The target was the SANT/Myb domain from Hexamita inflata: MDVFNKQLQSVYLLTQIEELQKQILDLKTQRSSKTQQPALESKTKRSRWTSQEDQKLLQLVKKHGVRSYAFLAEQMQDKLPDQVYFKIRYLKQLYQNSKEDSRVCNQYKDWFSFLSQCM

The starting design was a minibinder of 91 residues: SEREKRRLLERYERRLEELMKRPAKDDDEAQAAHVKTRVMREVMRKLGRVEPHSLEEIVAELERYLFPDDVDDVLDDILELLSEYRAILLQ

The two are predicted to dock like this:
Amino acid sequence: MDVFNKQLQSVYLLTQIEELQKQILDLKTQRSSKTQQPALESKTKRSRWTSQEDQKLLQLVKKHGVRSYAFLAEQMQDKLPDQVYFKIRYLKQLYQNSKEDSRVCNQYKDWFSFLSQCM
Amino acid sequence: SEREKRRLLERYERRLEELMKRPAKDDDEAQAAHVKTRVMREVMRKLGRVEPHSLEEIVAELERYLFPDDVDDVLDDILELLSEYRAILLQ
Repeated sequence: MDVFNKQLQSVYLLTQIEELQKQILDLKTQRSSKTQQPALESKTKRSRWTSQEDQKLLQLVKKHGVRSYAFLAEQMQDKLPDQVYFKIRYLKQLYQNSKEDSRVCNQYKDWFSFLSQCM
Repeated sequence: SEREKRRLLERYERRLEELMKRPAKDDDEAQAAHVKTRVMREVMRKLGRVEPHSLEEIVAELERYLFPDDVDDVLDDILELLSEYRAILLQ
């Protein structure tokens, strides 16, 4: 009886996995049929933060601190809490790894000035 | 057993965290990695839920935050994760 129950549990999990795989494959096919054949440039567009958005986030962080990513995202209006969290984490990582790169320092001058005071 | 499922899920969670720790070359790559990890965790949680969120809702959420090619990459990584889990169960 224990072996039979263990086999039933394994079959159930395998069935759930196969169902999810089928659903994902169907969704990929559906997405491909909806996508127009755009120029190859679509694969090169990755940035979702503009310089104005970077400055806006910096001013919000200076004014309110980094206590609530949900609050910061609400103030940004078009960002989610995860996007704000990762932007700040990315800037901290970039500051630590690129302190000597003058191009990066000029691009993020105000952010790096702020981070140098907090770190 | 429940202990084996928990250990398996913890192993995949550590693998996902390791992928998140990789240095990103720009902020788009960092955001994509974070959203990918979150979605992969939600898929793993669906294996234990009675009424999980639909995959259509998960994909719609991905499409709000990622470029189309990045959404496809996340779906491919989820398929690979599910294949690895299936292979473990067949042992």

The site spanned three parts of the target. A helix near the N terminus offered nonpolar side chains (L13, L14, I17, L20, I24, L27) among glutamines (Q16, Q21, Q23), followed by K28 and R31. A basic loop carried K45, R46, S47 and R48, and a later helical stretch presented D82, F86, K87, R89 and Y90.

All structures and binding outcomes here were predicted by computation, and none came from an assay. Each trial made one or more swaps in the parent sequence, meaning the best binder up to that point, and was compared with it.

Trial 1 combined E56→P, D70→P and R86→L, and predicted binding was reduced. Neither the starting design nor this variant could be placed reliably on the target, so contacts offered no explanation. Proline lacks a backbone NH and may have disturbed binder helices 3 and 4, but its effect was not separated from that of the leucine.

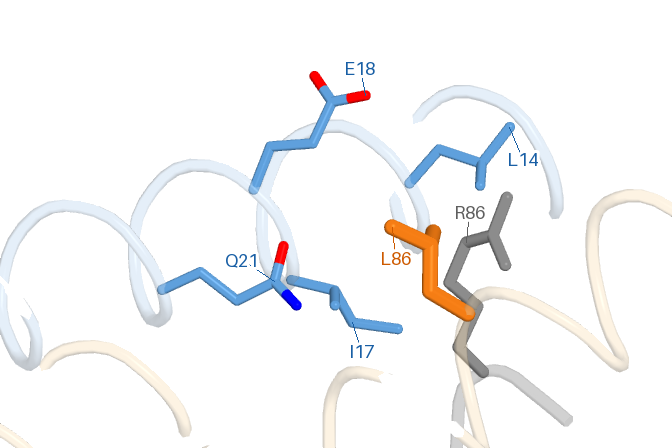
Binder swap R86→L with target L14, I17, E18 and Q21, showing the old side chain in gray, the new one in orange and target residues in blue. Only one of the repeated predictions is pictured each time, with dashes for its possible hydrogen bonds; the description keeps to bonds found in a majority of the models.

In trial 2, D27→W, D28→R and H34→M, all in binder helix 2, were together predicted to be neutral. Removing two acids and adding bulk and positive charge left the binder's position as uncertain as before. The starting design remained the parent sequence.

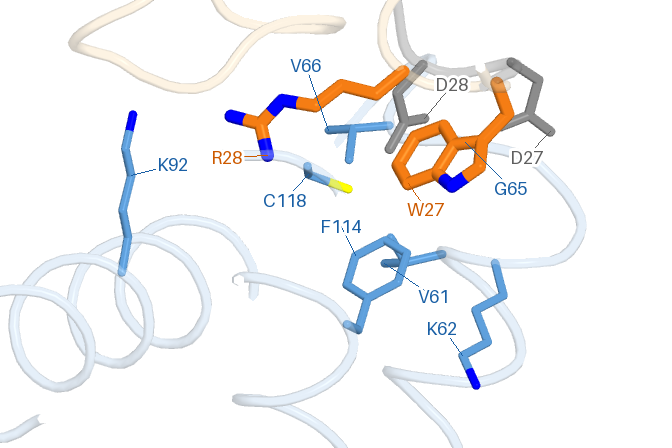
D27→W and D28→R, with the old binder laid onto the new pose, near target V61, K62, V66, K92 and F114.

Trial 3 made the single swap D70→E in binder helix 4, which was computed to be strongly favorable. The binder now took a well-defined pose, with E70 forming a salt bridge to target R48. Glutamate carries the same charge as aspartate one methylene farther out, and that reach may have helped it engage the basic loop. The swap was carried forward.

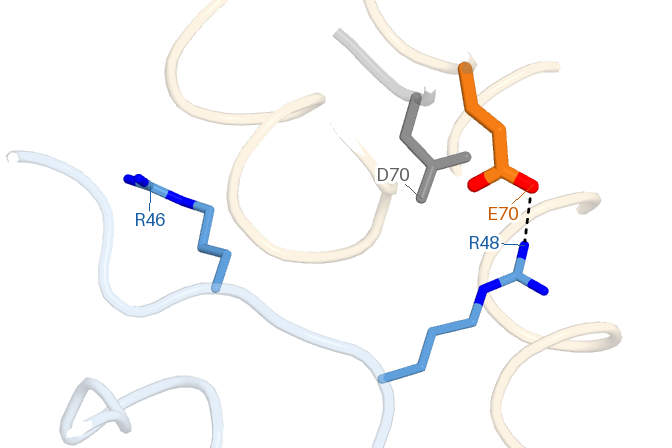
D70→E beside target R46 and R48.

Trial 4 introduced A30→F, H53→I and L79→N, and predicted binding was greatly improved. Neither the alanine nor the histidine had made a lasting contact. F30, in binder helix 2, now lay against target F86, R89 and Y90, a patch suited to an aromatic ring. I53, in a binder loop, met target Q16 and L20 and hydrogen bonded to Q16 through its backbone.

In binder helix 4, L79 had rested on target Q21, I24 and L25, whereas N79 hydrogen bonded to Q21 through both side chain and backbone. Binder L47 and V50 also gained contacts along the target's N-terminal helix, while L55 and L75 lost theirs. Newly buried nonpolar surface plausibly contributed, though no swap could be credited alone. All three entered the parent sequence.

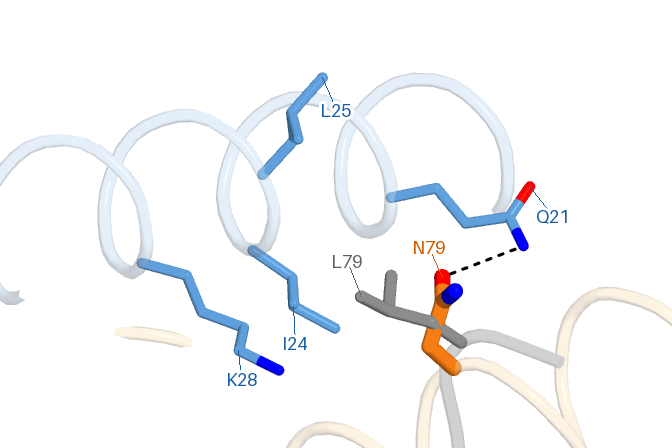
L79→N with target Q21, I24, L25 and K28.

F67→S, in trial 5, was predicted to be deleterious. From the binder loop before helix 4, the phenylalanine had covered target R46, S47 and R48, while serine touched only K45. Binder D28 also lost its hydrogen bonds with target R48. A broad ring can lie along arginine side chains, and this one probably helped hold the target loop in place. F67 was retained.

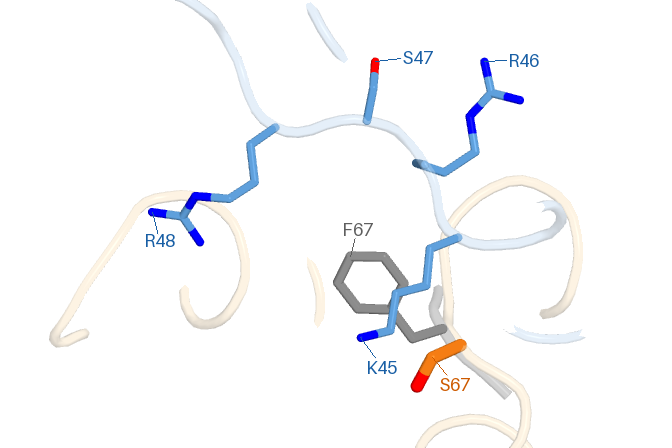
F67→S next to target K45, R46, S47 and R48.

Trial 6 brought together Q31→V, E70→K and L89→V, leaving predicted binding unchanged. Binder V31 kept the contact with target F86 but not R48, and V89 met target S10 and L14 instead of L13 and L14. K70 gave up the salt bridges to target R46 and R48. New contacts, from binder F30 to target Q93 and binder Y85 to target L13, may have compensated, or E70 may have mattered less by this stage. None was kept.

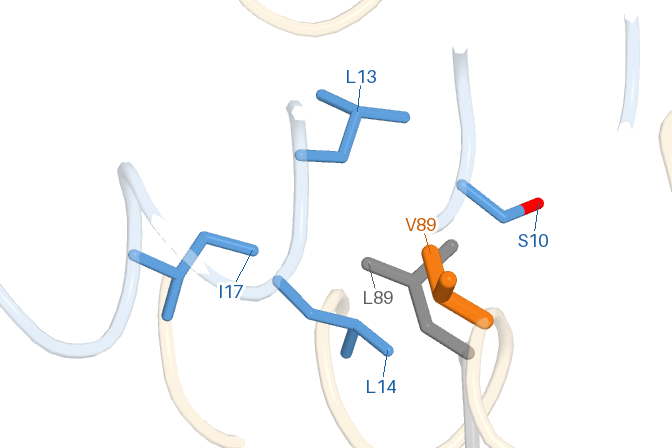
L89→V among target S10, L13, L14 and I17.

In trial 7, D28→G in binder helix 2 was computed to be favorable. The aspartate had formed hydrogen bonds and a salt bridge with target R48, whereas glycine only grazed that loop. Its neighbors gained, however: binder D26 hydrogen bonded to the backbone of target R46, and binder D27 to target S47. Removing the side chain may have let them settle closer, outweighing losses that included the bridge from binder E70 to target R48. G28 joined the parent sequence.

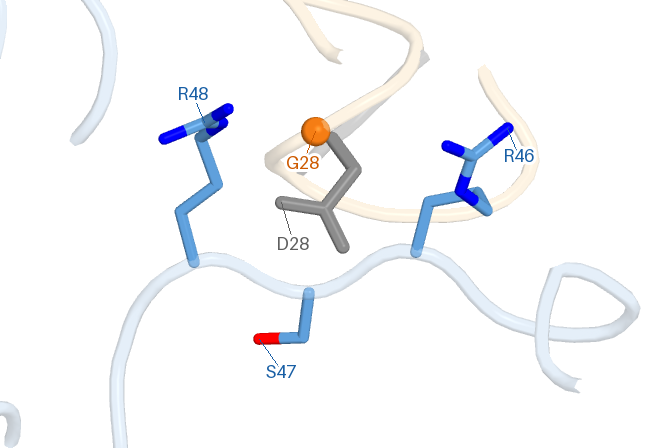
D28→G alongside target R46, S47 and R48.

Trial 8 tested R64→K, R86→P and L89→M, a set predicted to be neutral. Binder K64 touched target L80 as the arginine had. Near the end of binder helix 4, P86 lost target I17 and M89 only brushed L14. Contacts gained by binder V71, I78 and Y85 may have offset these and other losses. The parent sequence stood.

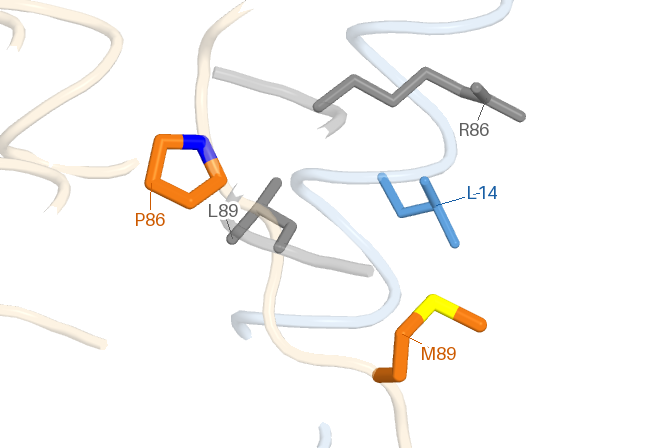
L89→M and R86→P near target L14, with the old binder laid onto the new pose.

With D27→P, F67→D and N79→F in trial 9, predicted binding was sharply reduced. Binder P27 stayed against target K87 and Y90 but lacked the aspartate's salt bridge and hydrogen bonds. Binder D67 touched target K43 instead of R46 and R48, and F79 exchanged a side-chain hydrogen bond for packing against target Q21, I24 and L25. The change at position 67 echoed trial 5, although the damage could not be divided among the swaps.

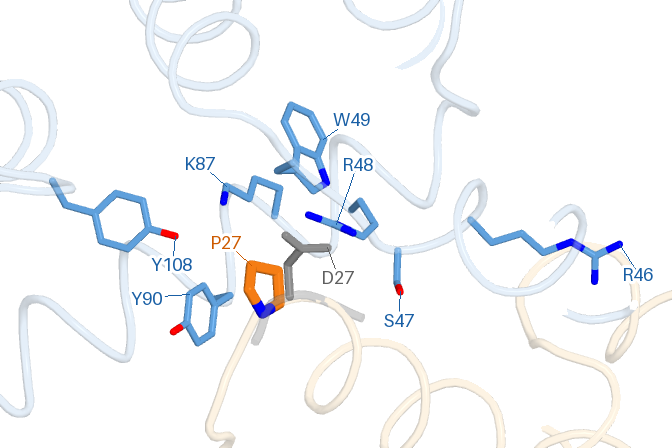
D27→P with target S47, R48, W49, K87 and Y90.

The swaps of trial 10, D26→W, L47→W and V50→M, were computed to be strongly unfavorable. Binder W26 leaned on target R48, giving up the aspartate's hold on K45 and R46. On the target's N-terminal helix, binder W47 added L13 to its contact with I17, and M50 lost Y12. The backbone hydrogen bonds from binder E51 and I53 to target Q16 also disappeared, suggesting that the added bulk displaced that binder loop.

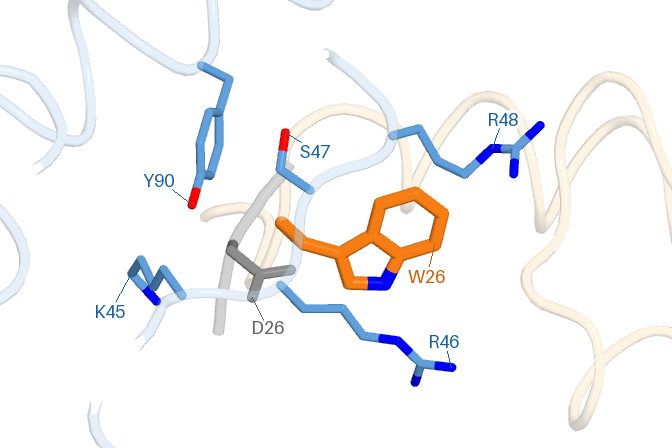
D26→W near target K45, R46, S47, R48 and Y90.

Trial 11 made only D27→N, and it was predicted to be highly deleterious. The asparagine still touched target K87 and Y90, but the salt bridge to K87 was gone, as were the hydrogen bonds to S47 and the R48 backbone. Binder D26 and D69 also let go of target R46. Because the two side chains are almost the same size, the likely requirement was the carboxylate, which can pair with lysine while accepting hydrogen bonds from the loop.

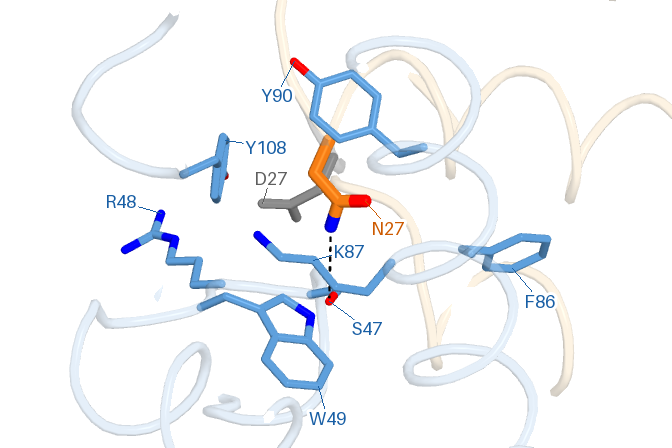
D27→N among target S47, R48, F86, K87 and Y90.

Predicted binding was unchanged by P52→Y in trial 12. Proline and tyrosine alike made only glancing contact with target Y12 and Q16. This binder loop position apparently lay at the rim of the interface, where a larger ring found little to bury, and P52 stayed.

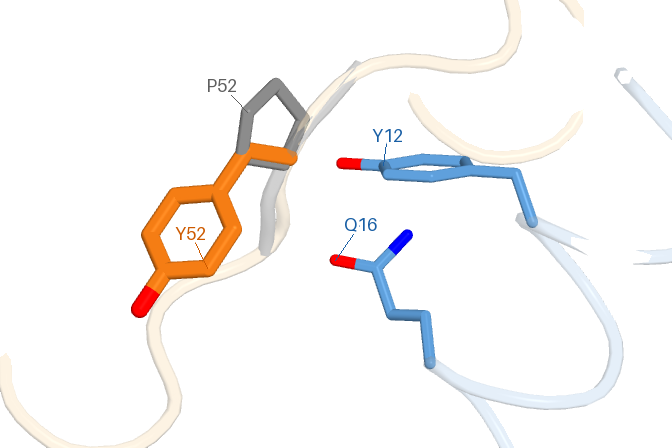
P52→Y beside target Y12 and Q16.

Trial 13 placed E63→W in binder helix 3 and was computed to be neutral. A salt bridge with target R31 gave way to packing against the same arginine, and binder I78 picked up target I24. An indole can lie favorably along arginine, so one interaction may have replaced another of similar worth. The swap was not adopted.

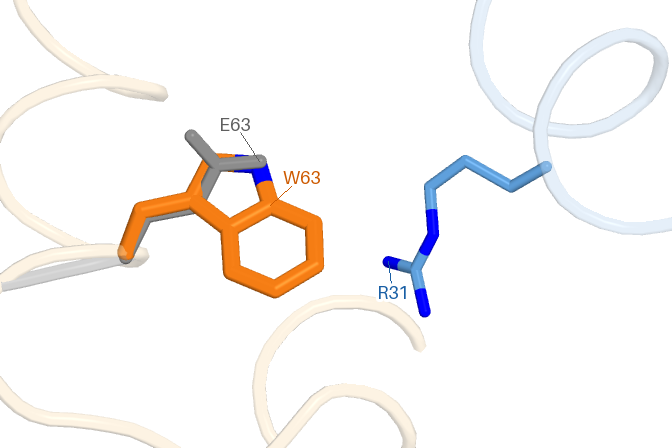
E63→W next to target R31.

In trial 14, R86→I made no appreciable difference to predicted binding. The binder's arginine had touched target I17, while isoleucine reached L14, I17 and E18. A nonpolar side chain matched this largely nonpolar patch, and the contacts did not explain why the wider footprint brought no gain. The parent sequence kept R86.

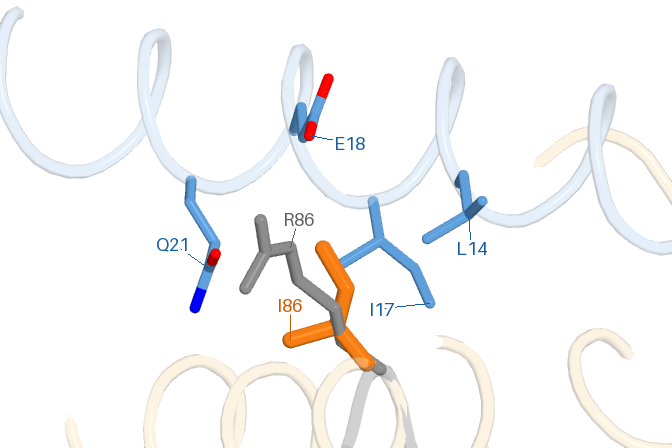
R86→I with target L14, I17, E18 and Q21.

L55→I, in trial 15, was predicted to be neutral. From binder helix 3, isoleucine maintained the leucine's contacts with target Q23 and I24 but no longer reached L27. That contact seemed dispensable when the rest of the packing survived. The leucine stayed in place.

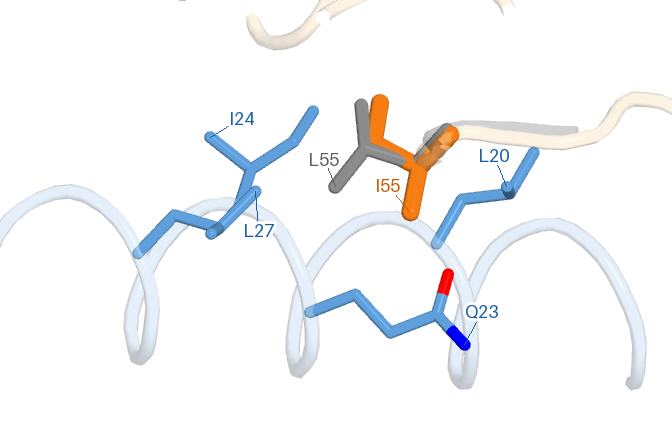
L55→I alongside target L20, Q23, I24 and L27.

Trial 16 combined G28→S, E63→Y and L75→Y, and predicted binding was greatly reduced. Binder Y63 replaced the salt bridge to target R31 with a hydrogen bond and packing. Y75 spread over target I24, L27 and K28, where leucine had hardly reached I24. Binder S28 only skimmed target S47, and the hydrogen bonds that binder D26 and D27 had gained in trial 7 vanished. This fitted the idea that a side chain at position 28 hindered its neighbors, though the tyrosines could also have been responsible.

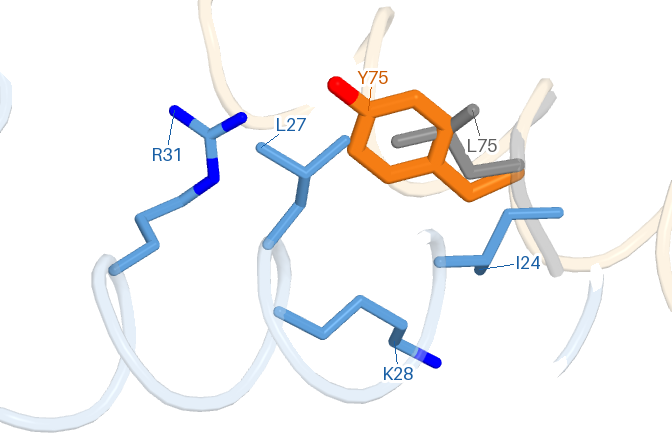
L75→Y near target I24, L27, K28 and R31.

For P52→W in trial 17, the computed effect was neither favorable nor unfavorable. Like proline and tyrosine, tryptophan scarcely met target Y12 and Q16, supporting the view that this side chain contributed little to the interface. The parent sequence was left as it was.

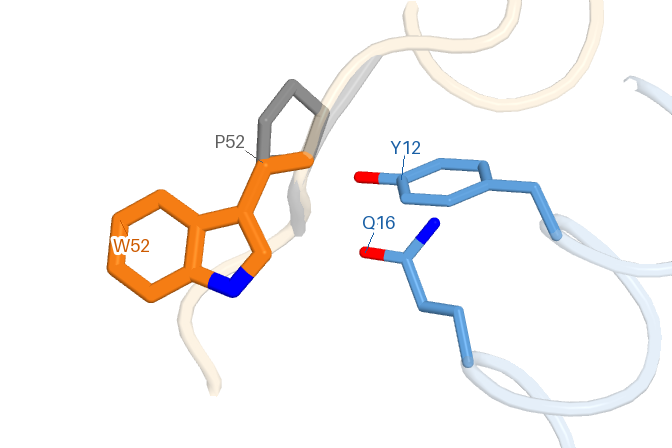
P52→W beside target Y12 and Q16.

Trial 18 made L89→Y near the binder's C terminus, and predicted binding was unchanged. Tyrosine kept target L13 and L14 and added S10. Binder Y85 and R86 gained contacts on the same helix while binder L55 and L90 lost theirs, so the packing appeared to have been redistributed with no net benefit. The swap was not carried forward.

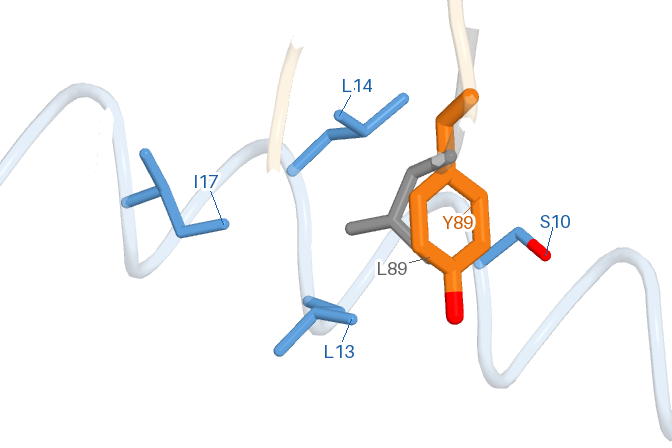
L89→Y among target S10, L13, L14 and I17.

The best design overall came from trial 7 and carried D28→G, A30→F, H53→I, D70→E and L79→N. Its interface was modelled with confidence, and its predicted binding was greatly improved over the start.

Its sequence was: SEREKRRLLERYERRLEELMKRPAKDDGEFQAAHVKTRVMREVMRKLGRVEPISLEEIVAELERYLFPDEVDDVLDDINELLSEYRAILLQ

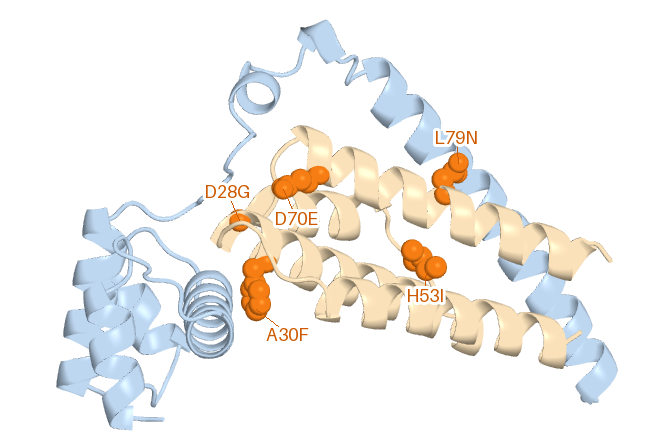
The whole final complex, with the target in pale blue, the binder in pale orange and the side chains that differ from the start as orange spheres.

At the target's basic loop and K87, the predictions favored aspartate at binder position 27, glycine at 28 and a broad ring such as phenylalanine at 67, each supported by a single swap. Binder D26 and D69 added contacts with target R46. Glutamate at binder position 70 was favored over aspartate early on, but made no steady contact in the final design.

On the target's helices, the predictions favored an aromatic at binder position 30 against target F86 and Y90, a branched nonpolar residue at 53 against target Q16 and L20, and an amide at 79 paired with target Q21, although these were supported only as a group. Binder L47, V50, L82, Y85, L89 and L90 covered the nonpolar strip around target L13, L14 and I17. Binder E63, D72 and D76 formed salt bridges to target R31 or K28, and binder R38 to target D82.

Binder positions 52, 55, 63, 86 and 89 tolerated the single swaps tried without gaining from them. The predictions argued against removing the charge at 27 or the ring at 67 and, less certainly, against adding bulk at 26, 28, 47 or 50. They favored preserving the hydrogen bonds to the target's basic loop over adding packing elsewhere.